Side-chain substitutions in a minibinder against a Sphingobium DUF86 protein

The binder covers a mostly helical surface of a DUF86 domain-containing protein from Sphingobium, where exposed hydrophobic side chains lie among acidic residues and arginines, with a loop along one edge. Every structure and every effect on binding described here is predicted by computation, with nothing measured.

Target sequence: MRIADRDANRLELILQLIADIERRLATMTIEMFLADRDERDLTAYRLATIGEETRQLSDALKNRHDLPWIQIYGMRNVVFHDYVSVDPDLIWGVAKSRLAALEAMCRAELDQHPS

Starting minibinder, 87 residues: SELEKRVKGVNPVYSFLKLRKGEATEKQAGAIILFLLRLAERMKREKDRDKYSIKTIRKLVKKLKKIVKDDPELKEKAEEILRIVNQ

Predicted complex (target, then binder):
């Protein structure tokens, strides 16, 4: 599979994960989120996956965009170990405020490769 | 539950990362299966089925069944996830 095809597949997954986060959290307050471990774990899983998929995007793609790439990769670190969890407030903050620029980049790249 | 005790201390989110790398243990796969079962039951109860999440759940369960193929209890729970999401 070509590098561009692998990038496109990753961008689509990243967009789907962002959409899933936004849909689930759109009807929640922070208080509801903090009280709901299943939603916290699901959101953490999605953020960690977004960070790892973003890390695996090609350097050529990343060089076209001025994003905080190291911070985005760091979303993988929302979970340190099997028995240690990241602060739920941090998970909420990242999910609510840190995804918009990444989403816009994914859409711009996918629009350059129409089907 | 008894199955929850078998995977106590295993974080399902960290286990997802290990699964994506092809490095998940049976215990980690069990933790993921229990989390997905709770999610499936909750999606059914809320009557708000996320088509994209269901597709992802099916793919994950296929991978997980291979890891737990020799554990009848976990296999049964994995099948239960599929019955719920395929309704």
């Amino acid at each position: 599979m070509r590098i561009a095809d692998r990038d496109a597949n990753r961008l689509e997954l990243i967009l789907q994960l962002i959409a899933d986060i936004e849909r689930r959290l759109a009807t929640m307050t922070i208080e509801m989120f903090l009280a709901d471990r299943d939603e916290r774990d699901l959101t953490a899983y999605r953020l960690a996956t977004i960070g790892e998929e973003t890390r695996q995007l090609s350097d050529a793609l990343k060089n076209r965009h001025d994003l905080p790439w190291i911070q985005i990769y760091g979303m993988r670190n929302v979970v340190f170990h099997d028995y240690v969890s990241v602060d739920p407030d941090l998970i909420w903050g990242v999910a609510k405020s840190r995804l918009a620029a990444l989403e816009a980049m994914c859409r711009a790249e996918l629009d350059q490769h129409p089907s | 539950s008894e199955l929850e005790k078998r995977v106590k201390g295993v974080n399902p989110v960290y286990s997802f990362l290990k699964l994506r790398k092809g490095e998940a243990t049976e215990k980690q796969a069990g933790a993921i299966i229990l989390f997905l079962l709770r999610l499936a039951e909750r999606m059914k109860r809320e009557k708000d089925r996320d088509k994209y999440s269901i597709k992802t759940i099916r793919k994950l369960v296929k991978k997980l069944k291979k890891i737990v193929k020799d554990d009848p209890e976990l296999k049964e729970k994995a099948e239960e996830i599929l019955r719920i999401v395929n309704q």

At the start, binder helix 2 lays V13, F16 and L17 over target A44, Y45 and A48. Helix 3 puts binder F35 and L39 against target L42 and sends R38 and R42 toward the nearby carboxylates. Each design below makes one substitution in the incumbent, meaning the best design so far, and is compared with it.

The first design, K8E, leaves predicted binding essentially unchanged. Neither lysine nor glutamate at this binder loop position holds a steady contact with the target, which probably explains why the charge can be reversed. Binder R20 loses its packing against target T49 at no evident cost, and the starting design remains the incumbent.

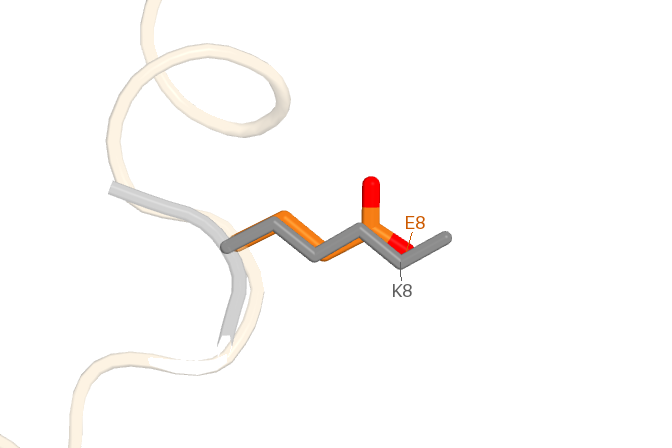
K8E, with the old side chain in gray and the new in orange; target residues, blue in the close-ups, are too distant to appear here. In every panel, a dashed line is a polar contact in that particular model; the description keeps to bonds found in a majority of the models.

Y14E, in helix 2, gives a large predicted loss. The binder's tyrosine rests against H81 and D82 in the target loop, whereas the glutamate variant cannot be placed reliably on the target. Giving up that packing while bringing a negative charge toward D82 is a plausible cause.

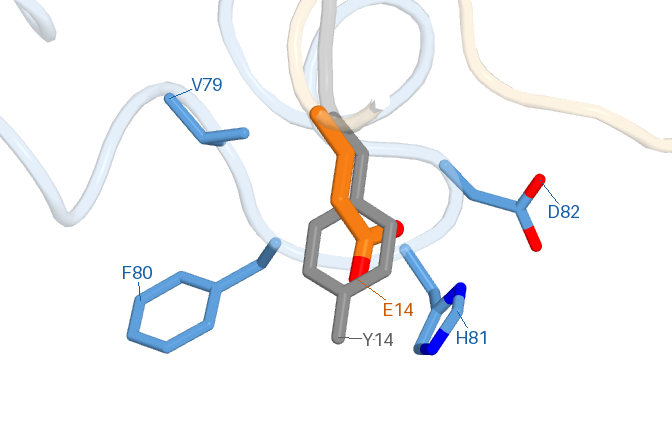
Y14E beside target V79, F80, H81 and D82.

Y14R is predicted to improve binding. In place of the tyrosine's contacts with target H81 and D82, the arginine lies against F80 and hydrogen bonds to the backbone of V79. Together with the glutamate result, this suggests that the loop suits a long, positively charged hydrogen bond donor. Distant changes may contribute too: binder D50 gains a salt bridge to target R24 and is no longer close to the like-charged D20, although binder Y52 leaves target Q16. This design becomes the incumbent.

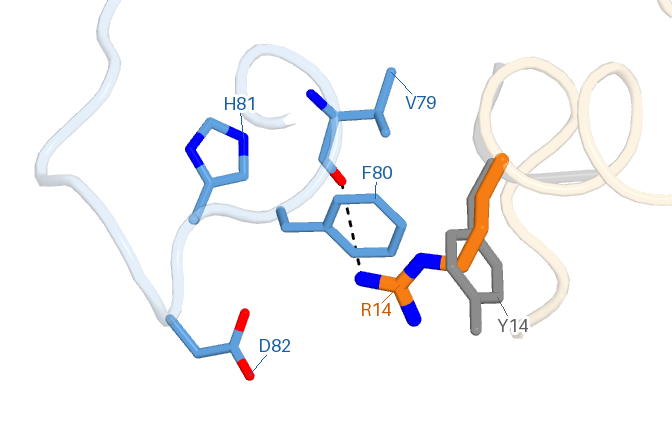
Y14R with target residues V79 through D82.

F16I, also in helix 2, is predicted to destabilize the complex severely. The binder's phenylalanine sits against target Y45, and with isoleucine no dependable bound arrangement emerges. Hydrophobicity alone seems insufficient here, perhaps because a shorter, beta-branched side chain cannot match the ring's reach and flat face.

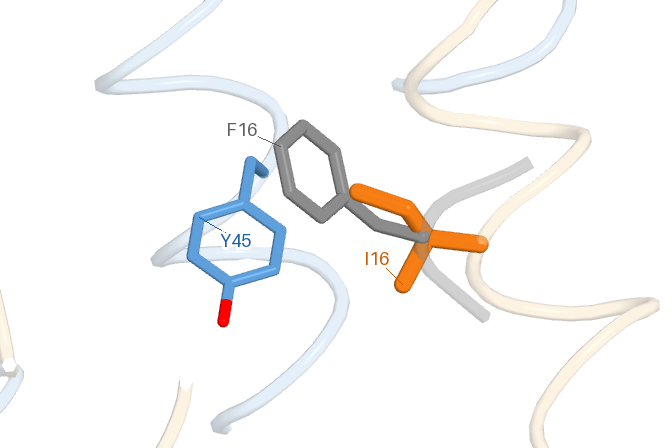
F16I next to target Y45.

In helix 4, T56E brings a predicted loss. Threonine only grazes target Y45, while glutamate packs against it and adds a hydrogen bond. Elsewhere, however, binder R14 loses its hydrogen bond to target V79, binder D50 its salt bridge to target R24, and binder Y52 its contact with target R23. These losses may outweigh both the local gain and a new salt bridge from binder D48 to R24, so a substitution is best judged across the whole interface.

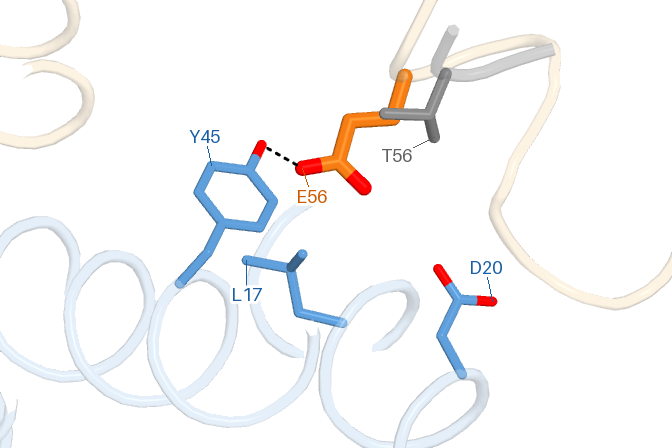
T56E with target L17, D20 and Y45.

Y52F, in the binder loop between helices 3 and 4, is predicted to stabilize the complex. The tyrosine lies against target R23, but the phenylalanine settles on L42 and Y45. Removing the hydroxyl plausibly makes the ring easier to bury on that hydrophobic patch. The surrounding salt bridges also rearrange: binder R42 trades target E39 for D38, and binder D48 replaces E46 as a partner of target R24, while coming near the like-charged E39. The incumbent now carries Y14R+Y52F.

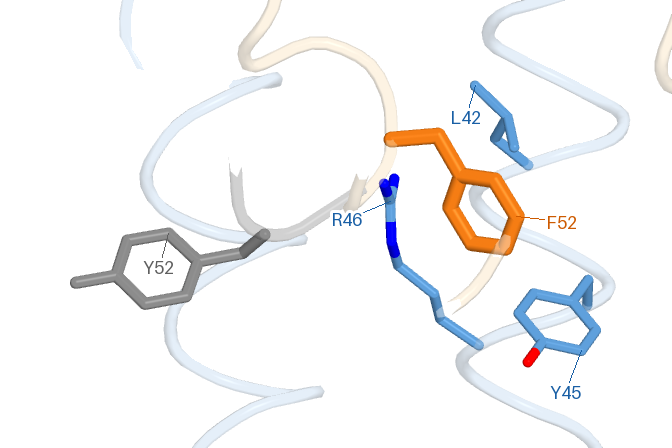
Y52F with target L42, Y45 and R46, the old binder superposed on the new pose.

With T56I, predicted binding falls sharply. The threonine makes only glancing contact with target Y45, yet the isoleucine variant has no trustworthy pose. So slight a contact does not explain so large an effect, and threonine stays.

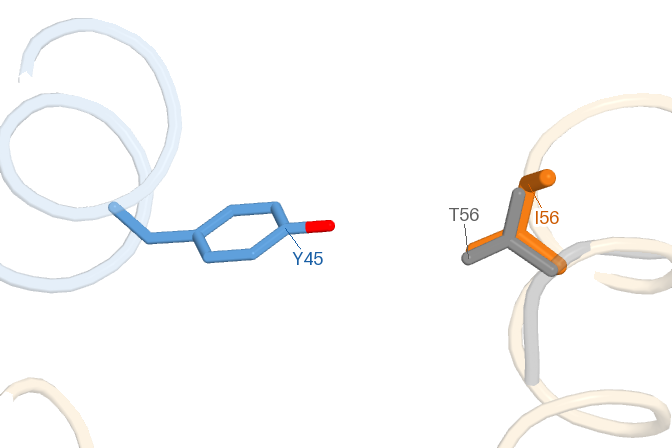
T56I near target Y45, the variant superposed on the earlier design's pose.

K51P is predicted to impair binding greatly. This binder loop lysine lies across target R24 and L42, forms a salt bridge with E39, and hydrogen bonds through its own backbone to R46. Proline keeps only a faint touch on L42 and R46. It has no backbone NH and restricts the shape of a loop, and either could help account for the lost contacts.

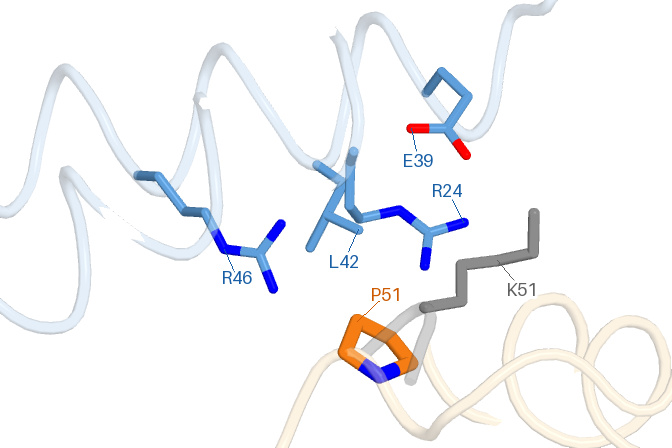
K51P among target R24, E39, L42 and R46.

Reversing a charge in helix 3 with R38D produces a large predicted loss. Binder R38 pairs with target D38, and the aspartate variant finds no convincing placement. The likely trouble is that a carboxylate now faces an acidic patch containing target D38 and D41.

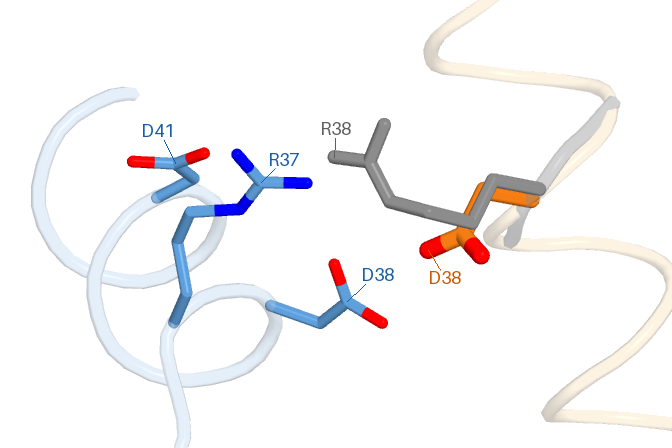
R38D with target R37, D38 and D41, the variant overlaid on the earlier design's pose.

D48N is predicted to destabilize the complex strongly. The binder loop aspartate forms a salt bridge with target R24, whereas asparagine merely brushes R23. The binder also shifts on the target, and its K51 comes away from R24. Since the two side chains are nearly the same size, the missing charge is the most likely explanation.

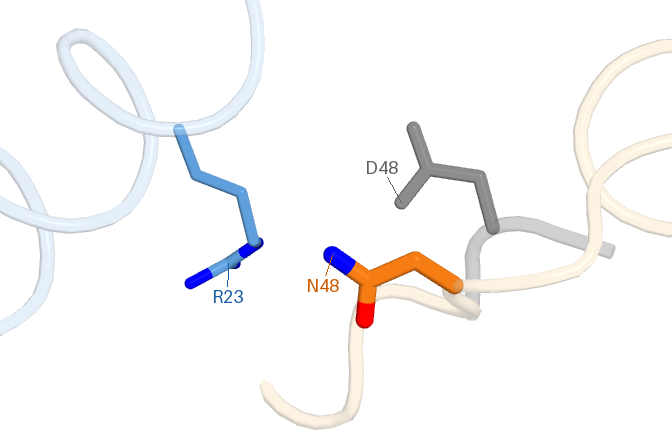
D48N near target R23, the old binder overlaid on the new pose.

F52K leads to a steep predicted loss. It removes the ring that covers target L42 and Y45, and the resulting complex cannot be modelled with confidence. A flexible, charged side chain is presumably a poor match for that patch, especially with target R46 nearby.

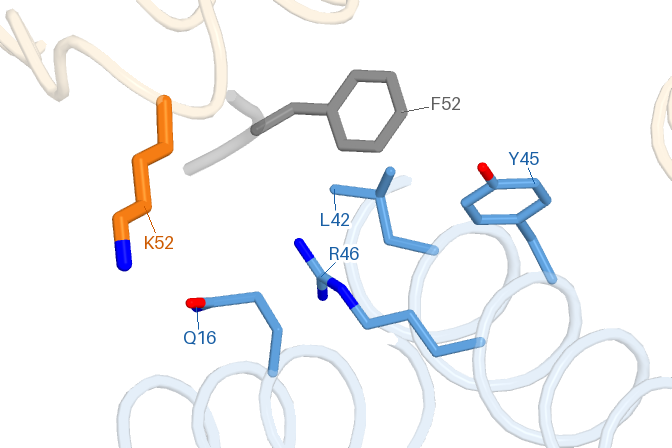
F52K with target Q16, L42, Y45 and R46, the variant placed in the earlier design's pose.

D48W is predicted to impair binding severely. Tryptophan cannot replace the aspartate's salt bridge to target R24, and no reliable pose results. Its bulk may add to the problem, but both substitutions tried here remove the negative charge.

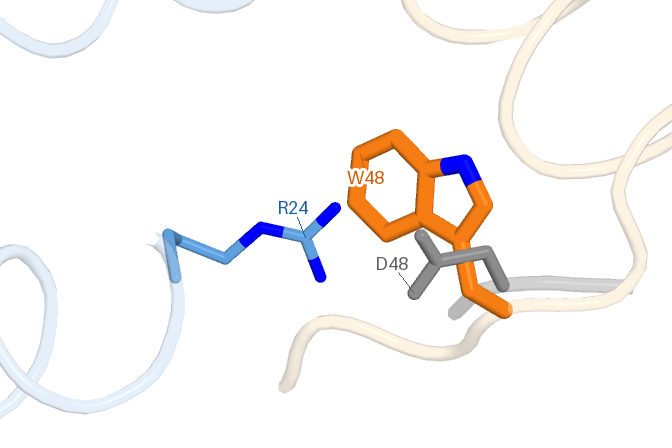
D48W beside target R24, the variant placed in the earlier design's pose.

For F52A, the predicted loss is again large. Alanine is too short to span target L42 and Y45 as phenylalanine does, and the binder's position becomes uncertain. Because alanine adds no charge, this suggests that losing the ring's packing is damaging in itself.

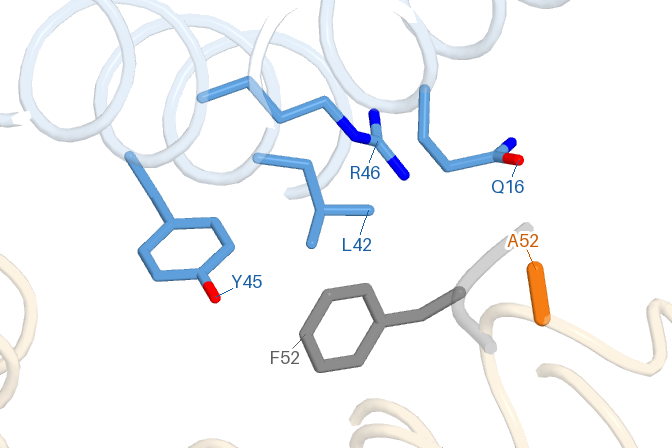
F52A with target Q16, L42, Y45 and R46, the variant superposed on the earlier design's pose.

K51L yields a predicted gain. Leucine preserves the packing on target R24 and L42 and the backbone hydrogen bond to R46, which proline gave up. It forfeits the salt bridge to E39 but also removes a positive charge beside R24, so the lysine's useful parts seem to have been its hydrocarbon stem and its backbone. Elsewhere, binder R14 gains packing on target V79 and binder R38 a salt bridge to target D41, though binder R42 comes near the like-charged target R24. The incumbent becomes Y14R+K51L+Y52F.

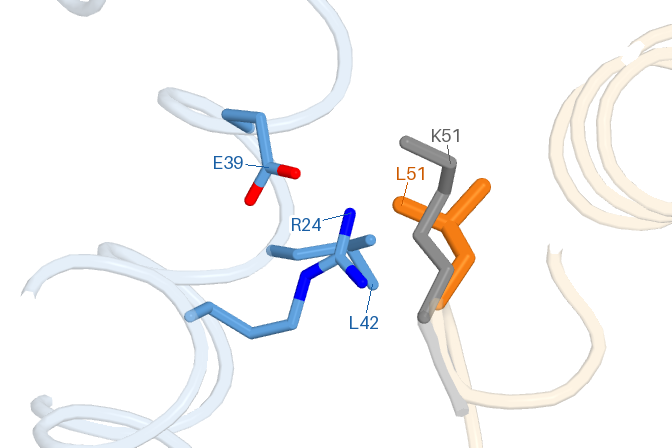
K51L among target R24, E39 and L42.

R20M, in helix 2, is predicted to impair binding. Both side chains rest on target T49, but methionine exchanges the arginine's salt bridge to E53 for packing against E52. A nonpolar contact apparently does not make up for a charge pair on this acidic stretch, and arginine is retained.

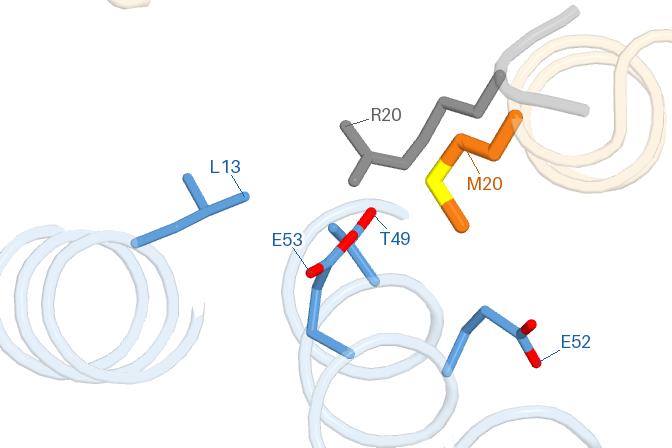
R20M with target L13, T49, E52 and E53.

R38Y makes no appreciable difference to predicted binding. The binder's arginine forms salt bridges with target D38 and D41 but sits close to the positive R37. Tyrosine avoids that repulsion, packs against D38 and hydrogen bonds to it, so the effects may roughly cancel. A positive charge thus appears dispensable here, even though aspartate was poorly tolerated in an earlier incumbent. The incumbent keeps R38.

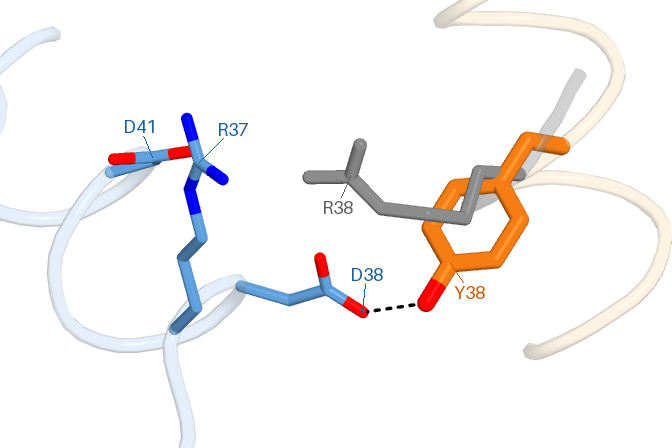
R38Y beside target R37, D38 and D41.

The best design overall is Y14R+K51L+Y52F, with a confidently modelled interface and a large predicted gain over the start.

Final sequence: SELEKRVKGVNPVRSFLKLRKGEATEKQAGAIILFLLRLAERMKREKDRDLFSIKTIRKLVKKLKKIVKDDPELKEKAEEILRIVNQ

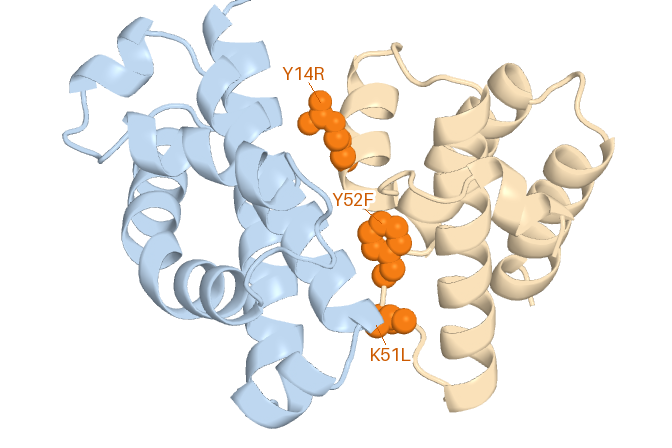
The whole final complex, with the target in pale blue, the binder in pale orange and the side chains changed by Y14R+K51L+Y52F as orange spheres.

The predictions favor a binder that covers target L42, A44, Y45 and A48 with closely fitting hydrophobic side chains. Binder V13, F16, L17, F35 and L39 do this from the helices, joined by L51 and F52 from the loop. Phenylalanine is the preferred residue among those tried at 16 and 52, while position 51 does best with a nonpolar side chain that preserves the backbone hydrogen bond to target R46.

Around that center, they favor complementary polar groups: arginine at binder position 14 to reach the target backbone around V79 and F80, arginine at 20 for target E53, and aspartate at 48 for target R24. Position 38 accepts either arginine or tyrosine as a partner for target D38. Binder R42 and D50 also form salt bridges in the model, although neither was varied. The things to avoid are acidic residues at binder positions 14 and 38, proline at 51, loss of the ring at 16 or 52, loss of the charge at 20 or 48, and glutamate or isoleucine in place of T56.